Scientist: The target is a DNA mismatch repair protein from unclassified Caudoviricetes, possibly a single domain of it.

Target sequence: MDIRSKVFETVENAVNNDKRYNEYFIIVRGDGFYYVVGKDAITLRLILDLNSCKDMVSFASDKLDEILSKIIRNGFRVAIIPIK

Starting nanobody, numbered sequentially along the chain: QVQLVESGGGLVQAGGSLRLSCAASGSTSSINVMGWYRQAPGKERELVAAILISLGSTYYADSVKGRFTISRDNAKNTVYLQMNSLKPEDTAVYYCAARLSLSREEYWGQGTQVTVSS

Co-folded model of the target and the binder:
């Protein structure tokens, strides 16, 4: 299973198992990278002023603090979950 | 709950212009992204343009860049899609959508038909 499919499945399973995840911007932690998919990815690209509509964003783990602060400043509550 | 009401669709000749409007009502203070999608017969719904309400940054699909402009009314919960230089391939039902900060669900309007004749 490729990384995109693993990340989408991770988010889908989390939301299906606990509906409170519907209230969160979800970041998936992988090995050395973080991932955002779906509508959260589109929102993150808008926050970062990136003119792309790809439904997955990845960033290196050393960028987490910067990116997390921008997400929170734009009014989101964030959940970070490990990739499965 | 959020309600979205679209207007401004219609029939126009190629090269013409239309302006779509989407008025949001209800619990609108938590809306963080609004956008326009379109769906032509036999095709998947595609994102055309989006705007982040907090910062005003925008996105456009490559097929509409330079021709379409998404904007918002500063005093209202309304977004617009100005569509210039319309082509027959822009023919579709256009849907307004809104995403809230407290929900992963999107809210959708009923859709408005845009038909561009050659």
């Amino acid at each position: 299973m490729d990384i995109r499919s693993k990340v989408f499945e991770t988010v889908e399973n989390a939301v299906n198992n606990d509906k409170r995840y519907n209230e969160y911007f979800i970041i998936v932690r992988g090995d050395g990278f973080y991932y955002v998919v779906g509508k959260d990815a589109i929102t993150l690209r808008l926050i970062l002023d990136l003119n792309s509509c790809k439904d997955m964003v990845s960033f290196a783990s050393d960028k987490l603090d910067e990116i997390l602060s921008k997400i929170i400043r734009n009014g989101f509550r964030v959940a970070i979950i490990p990739i499965k | 709950q959020v309600q979205l009401v679209e207007s401004g669709g219609g029939l126009v000749q190629a090269g013409g212009s239309l302006r779509l409007s989407c008025a949001a009502s209800g619990s609108t203070s938590s809306i963080n992204v609004m956008g326009w999608y379109r769906q032509a017969p036999g095709k998947e719904r595609e994102l055309v343009a989006a705007i982040l309400i907090s910062l005003g940054s925008t996105y456009y699909a490559d097929s509409v860049k330079g021709r379409f402009t998404i904007s918002r009314d500063n005093a209202k919960n309304t977004v617009y899609l100005q569509m210039n230089s319309l082509k027959p391939e822009d023919t579709a039902v256009y849907y307004c959508a809104a995403r809230l900060s407290l929900s992963r669900e999107e809210y959708w309007g009923q859709g408005t038909q845009v038909t561009v004749s050659s």

Colleague: All structures and binding outcomes here are computed predictions, not measurements.

Scientist: What does R99K/L102H do in CDR3? The binder's R99 forms a salt bridge with target D40 and hydrogen bonds to T43 and the K39 backbone, while L102 only grazes target N22, E23 and R77.

Colleague: Predicted binding is about the same, so the starting design remains the baseline. K99 keeps the salt bridge but loses both hydrogen bonds, and H102 makes little contact. Retaining the positive charge may be enough here.

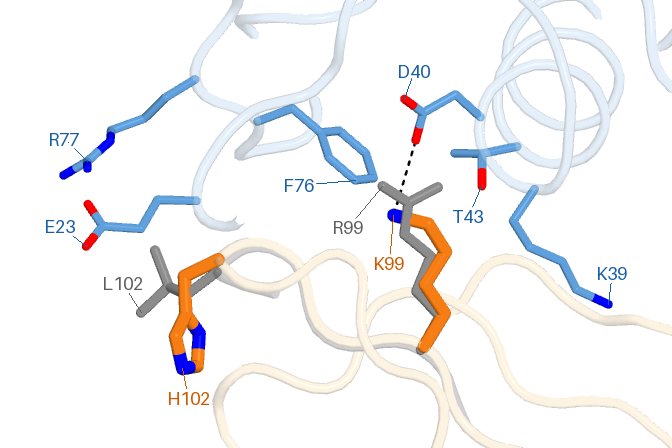
R99K/L102H near target K39, D40, T43 and R77, with old side chains in gray, new ones in orange and target residues in blue. Each close-up shows one of several predicted models, with close polar atoms joined by dashes; the description keeps to bonds found in a majority of the models.

Scientist: And N32Q/L102F? N32, in CDR1, rests against target F76, and L102 has only those glancing contacts.

Colleague: This mutant is predicted to bind more tightly and becomes the baseline. Q32 stays on F76, and F102 meets target R77, plausibly because aromatic rings pair well with arginine. Binder R99 trades its K39 backbone bond for contact with F76, and binder R104 reaches target Y24. Either edit could be responsible.

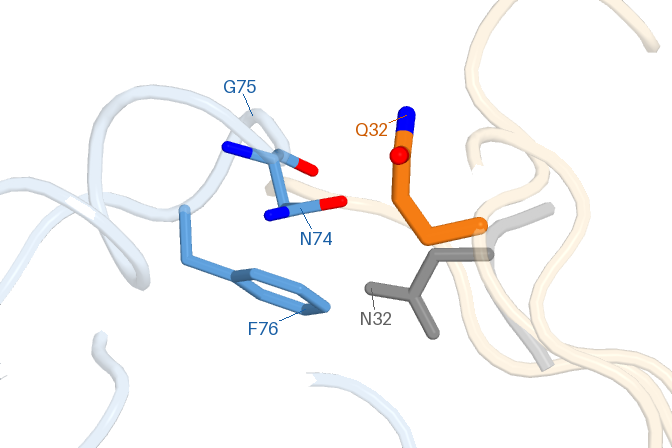
N32Q beside target N74, G75 and F76.

Scientist: What about S57W/R99K? S57, in CDR2, hydrogen bonds to the backbone of target L46, and R99 engages target D40, T43 and F76.

Colleague: Predicted binding is far weaker, with no reliable bound arrangement, so the baseline stays. Since an earlier mutant tolerates K99, suspicion falls on tryptophan, which replaces a small hydroxyl with a bulky ring close to the target backbone.

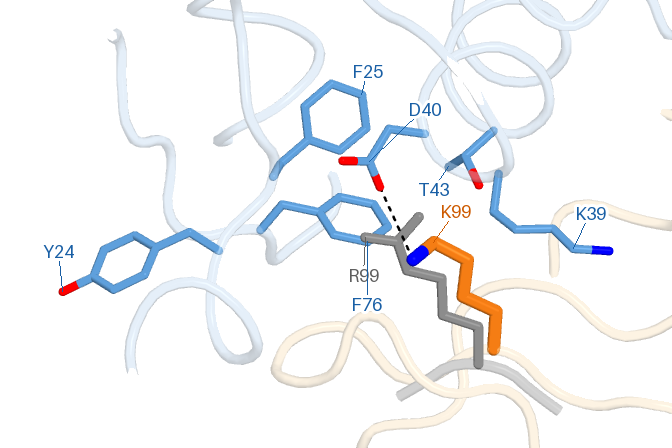
R99K near target K39, D40, T43 and F76.

Scientist: How does Q32N/S103F fare? Q32 contacts target F76, and S103, in CDR3, just brushes target N22 and E23.

Colleague: The calculation has no real preference, and neither edit is kept. N32 adds a hydrogen bond to the target's N74 backbone, while F103 finds little to touch. The R99 contact with target F76 and the R104 contact with target Y24 disappear, perhaps offsetting the gain.

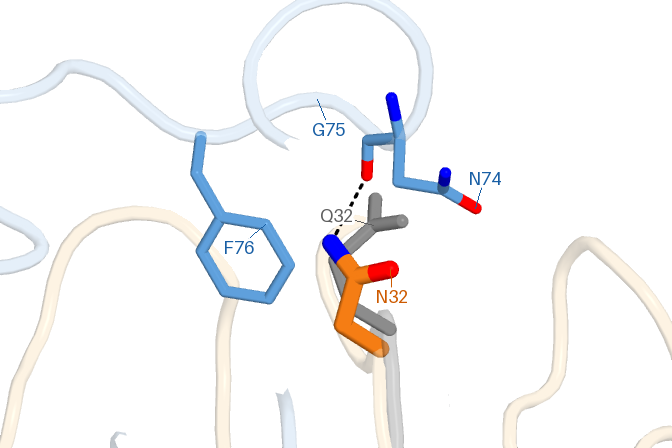
Q32N beside target N74, G75 and F76.

Scientist: Take F102D/R104I. F102 lies against target R77. R104, also in CDR3, pairs with target D40, contacts I26 and hydrogen bonds to the N22 and Y24 backbones.

Colleague: That is expected to be a weaker binder, and both edits are dropped. The model cannot place it with confidence. Isoleucine cannot form the salt bridge, and aspartate adds negative charge near target E23, so either might hurt.

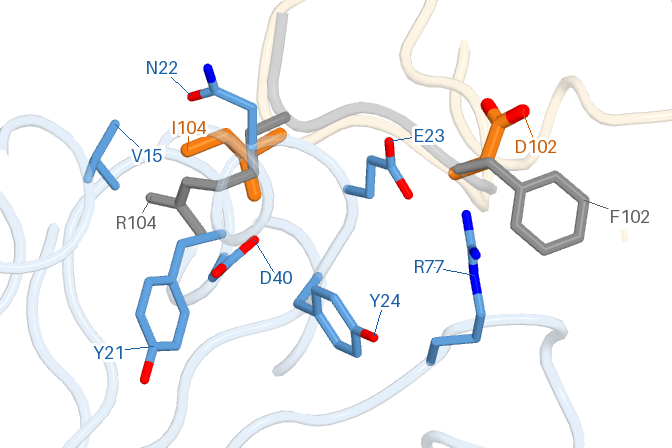
F102D/R104I near target N22, E23, Y24, D40 and R77.

Scientist: What happens with L52I/S103F? L52, in CDR2, sits against target L46 and I47, while S103 hardly reaches the target.

Colleague: The calculation strongly disfavors it and finds no dependable complex, so the baseline holds. F103 is tolerated alongside Q32N, which points toward I52. Isoleucine branches closer to the backbone than leucine and may fit poorly against this helix.

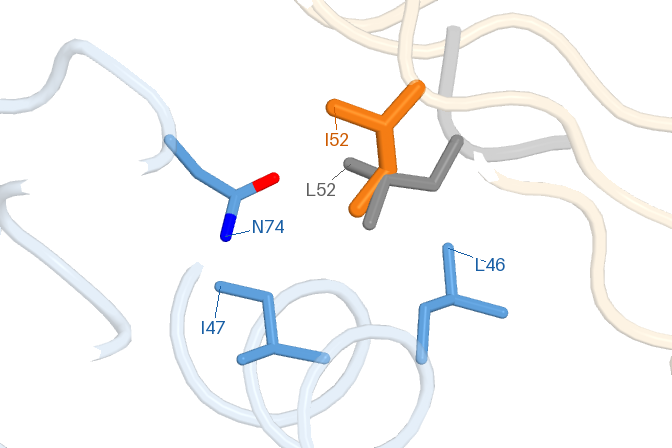
L52I beside target L46, I47 and N74.

Scientist: And S57T alone, at the serine bonded to the backbone of target L46?

Colleague: Predicted binding is stronger, and T57 is carried forward. Threonine preserves the hydrogen bond and also touches target D49. Its extra methyl group probably adds contact without displacing the hydroxyl.

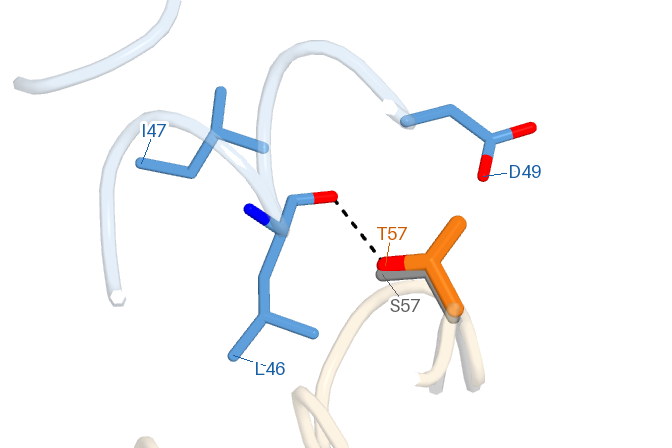
S57T beside target L46, I47 and D49.

Scientist: What does Q32N do by itself? The glutamine still leans on target F76.

Colleague: This mutant is less likely to bind, by the model, so Q32 stays. Asparagine keeps the F76 contact and adds a hydrogen bond to the target's N74 backbone. Those contacts do not explain the result.

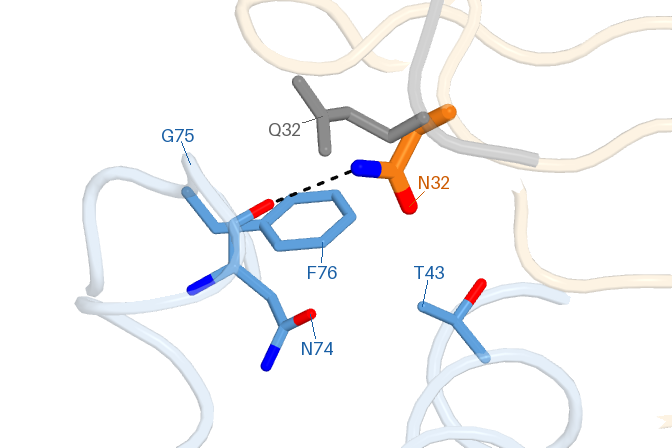
Q32N near target T43, N74 and F76.

Scientist: Consider L55F/R104H. L55, in CDR2, skims target I47 and N74, and R104 has its salt bridge to target D40 and its contacts around N22.

Colleague: It is predicted to bind much more weakly and is set aside. No trustworthy complex emerges. Histidine is shorter than arginine and mostly uncharged, so it probably cannot sustain the salt bridge, though the larger F55 could also interfere.

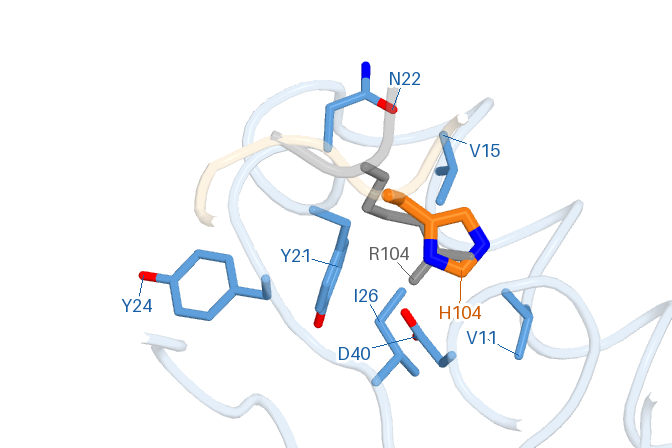
R104H near target N22, Y24, I26 and D40.

Scientist: What about T57S/Y59G in CDR2? T57 bonds to target L46 and touches D49, while Y59 has only faint contact with target L46 and the N51 to C53 loop.

Colleague: The calculation favors this pair, making it the baseline. S57 keeps the backbone bond, and G59 itself contributes little contact. However, binder V33 now meets target T43, framework L47 meets target C53, and framework K65 hydrogen bonds to the target's N51 backbone. Removing the ring may let the surfaces settle closer together.

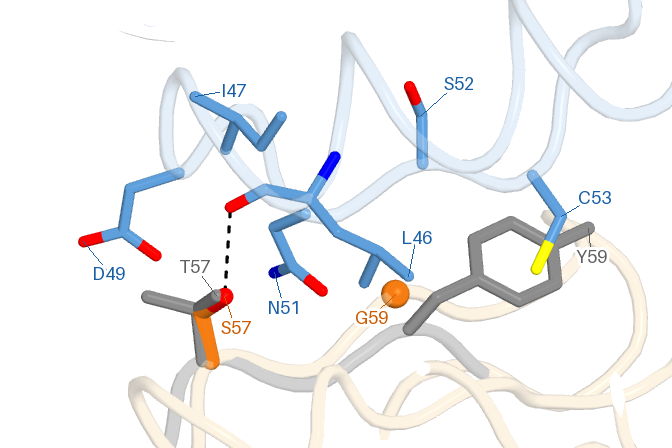
T57S/Y59G near target L46, D49, N51, S52 and C53.

Scientist: And V33T/R104N? V33, in CDR1, nestles against target T43 and L46. R104 contacts target V15, N22 and I26 and pairs with D40.

Colleague: Predicted binding is weaker, so the baseline stands. T33 loses the T43 contact. N104 hydrogen bonds to the target backbone but has no salt bridge, and binder R99 ends up near the like charge of target K39. The lost charge pair is a plausible cause, although V33T may share the blame.

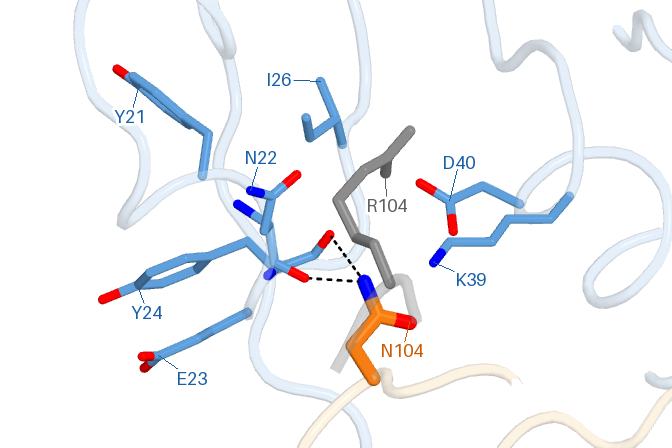
R104N near target N22, E23, Y24, K39 and D40.

Scientist: How about G59Y/F102G? G59 only skirts the target's N51 to C53 loop, and F102 now just grazes target N22, E23 and G75.

Colleague: This is expected to be a far weaker binder, and neither edit survives. Y59 touches target C53, but binder K65 loses target N51 and binder V33 loses target T43. The ring may prop the surfaces apart, while G102, still making little contact, could loosen CDR3.

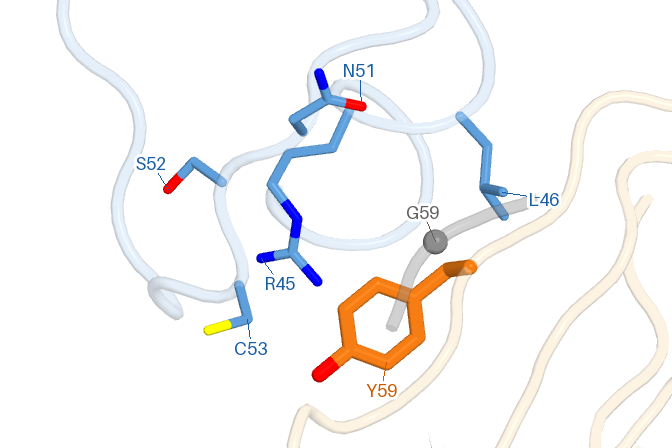
G59Y near target L46, N51, S52 and C53.

Scientist: What does S57R/G59D do? It replaces the serine bonded to target L46 and that same lightly contacting glycine.

Colleague: The mutant is much less likely to bind, by the model, and is discarded. R57 bonds to the target's I47 backbone and touches D49, and D59 forms a salt bridge with target R45. Yet the framework contacts with target N51 and C53 vanish, suggesting that the new interactions cost the close fit.

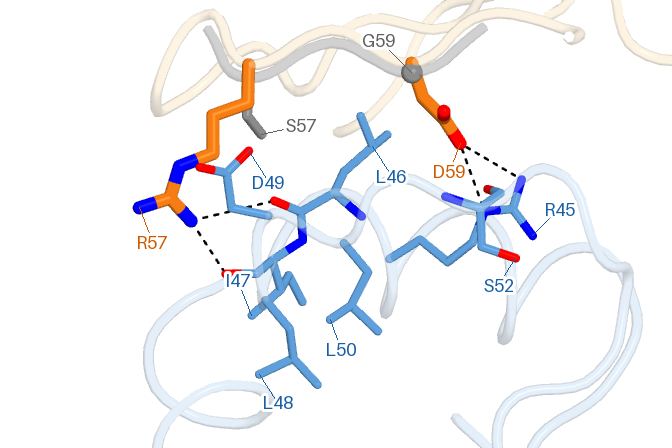
S57R/G59D near target R45, L46, I47 and D49.

Scientist: And G59F/S103T? G59 makes little direct contact, and S103 only brushes target N22.

Colleague: It is predicted to bind more weakly, leaving the baseline unchanged. F59 lies against target R45 and C53, and T103 remains peripheral. Binder K65 again loses target N51, as with tyrosine and aspartate at 59, which suggests that a side chain there obstructs the framework's approach.

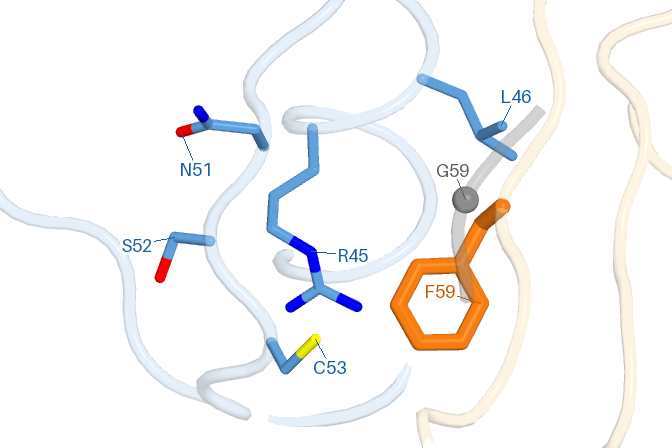
G59F near target R45, N51, S52 and C53.

Scientist: What about L52N/E106Y? L52 contacts target L46 and I47, and E106, in CDR3, forms a salt bridge with target K39.

Colleague: This is expected to be a stronger binder and takes over as the baseline. N52 keeps L46 and hydrogen bonds to target N74, while binder L55 settles onto target I47 and binder S57 touches target D49. Y106 contacts K39 without a salt bridge. Asparagine branches at the same point as leucine and may fit similarly while adding a polar bond, but neither edit is isolated.

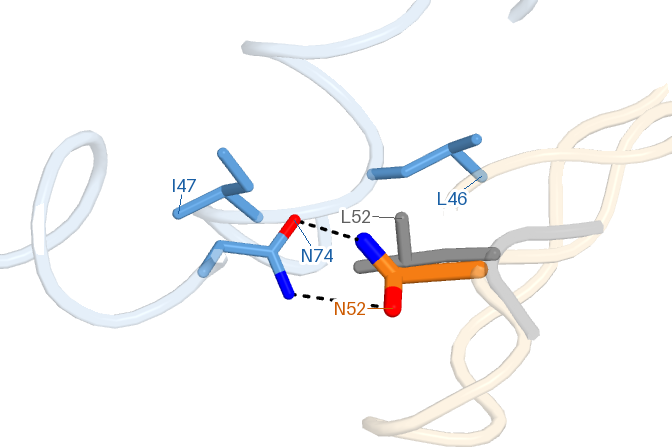
L52N beside target L46, I47 and N74.

Scientist: Then what does L55A do, with L55 resting on target I47?

Colleague: Predicted binding is far weaker, so L55 stays. Alanine makes no lasting contact, binder N52 loses target L46, and both N52 and binder S54 lose their hydrogen bonds to target N74. The leucine's hydrophobic contact seems to hold CDR2 in position for its neighbors.

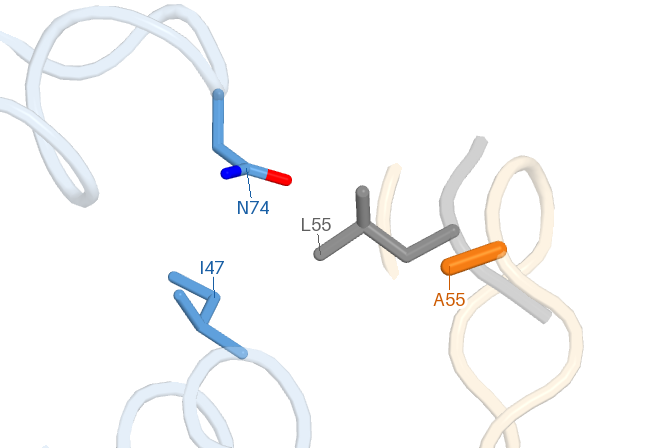
L55A near target I47 and N74.

Scientist: How does Q32N/Y106L turn out? Q32 lies against target F76, and Y106 against target K39.

Colleague: The mutant is more likely to bind, by the model, and both edits enter the baseline. N32 keeps F76 and hydrogen bonds to both the backbone and side chain of target N74. L106 hardly touches K39, and framework Y60 gains a backbone hydrogen bond with target C53. Q32N alone is disfavored on an earlier baseline, so its effect may depend on context, or L106 may supply the gain.

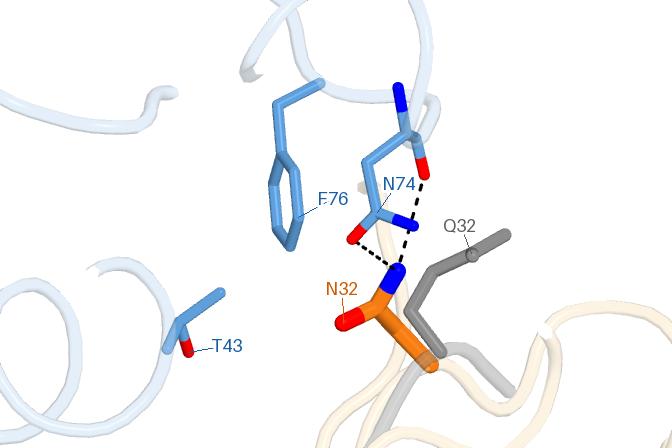
Q32N near target T43, N74 and F76.

Scientist: And L106Y alone, where the leucine just grazes target K39?

Colleague: The calculation disfavors it, so L106 stays. Tyrosine regains contact with K39, but binder R104 loses its backbone hydrogen bond to that residue. The ring may disturb how CDR3 sits, and the comparison supports a contribution from leucine itself.

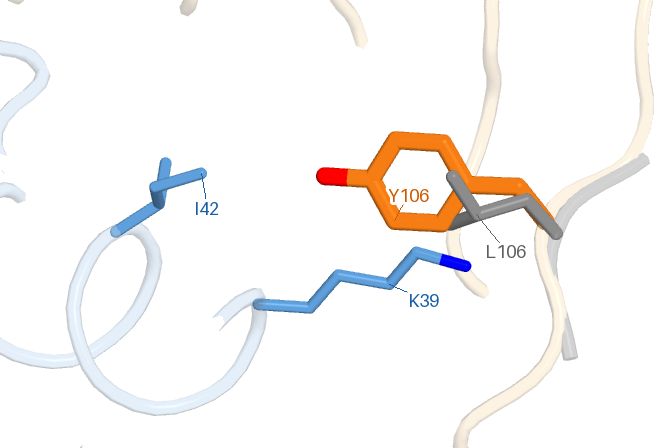
L106Y beside target K39 and I42.

Scientist: Which design is best overall?

Colleague: The baseline reached with Q32N/Y106L. It differs from the start by L52N/Y59G/L102F/E106L and is predicted to bind far more tightly, with a confidently modelled interface.

Its sequence is: QVQLVESGGGLVQAGGSLRLSCAASGSTSSINVMGWYRQAPGKERELVAAINISLGSTGYADSVKGRFTISRDNAKNTVYLQMNSLKPEDTAVYYCAARLSFSRELYWGQGTQVTVSS

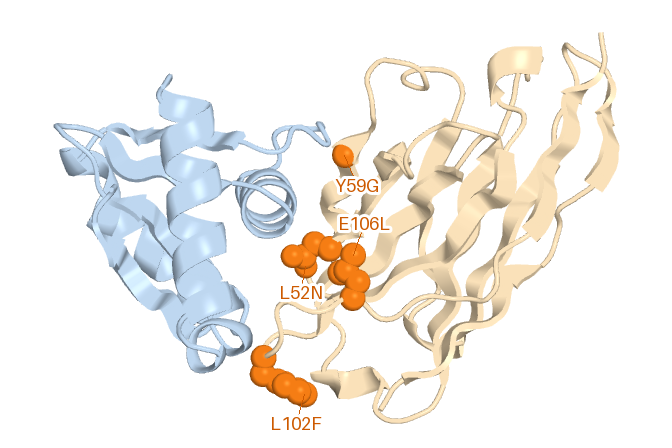
The whole final complex, with the target in pale blue, the binder in pale orange and side chains that differ from the start as orange spheres.

Scientist: So what does this target want from a binder?

Colleague: The predictions favor positive charge at binder positions 99 and 104, facing target D40. Lysine is tolerated at 99 in one mutant, while every mutant replacing R104 is disfavored, though each carries another edit. They also favor hydrophobic contact with the target helix: L55 on I47, V33 on T43 and L46, and framework L47 on I42. Small polar side chains at binder 32, 52 and 54 hydrogen bond to target N74, and serine or threonine at 57 suits the target's L46 backbone.

Glycine at 59 appears to let binder L47, Y60 and K65 reach the target's N51 to C53 loop. Leucine is preferred to tyrosine at 106, while the case for F102 is less certain. The predictions argue against shrinking L55 and, more tentatively, against bulk at 57 or 59 and isoleucine at 52. Even a new salt bridge or ring contact can accompany weaker predicted binding when neighboring residues lose their hold.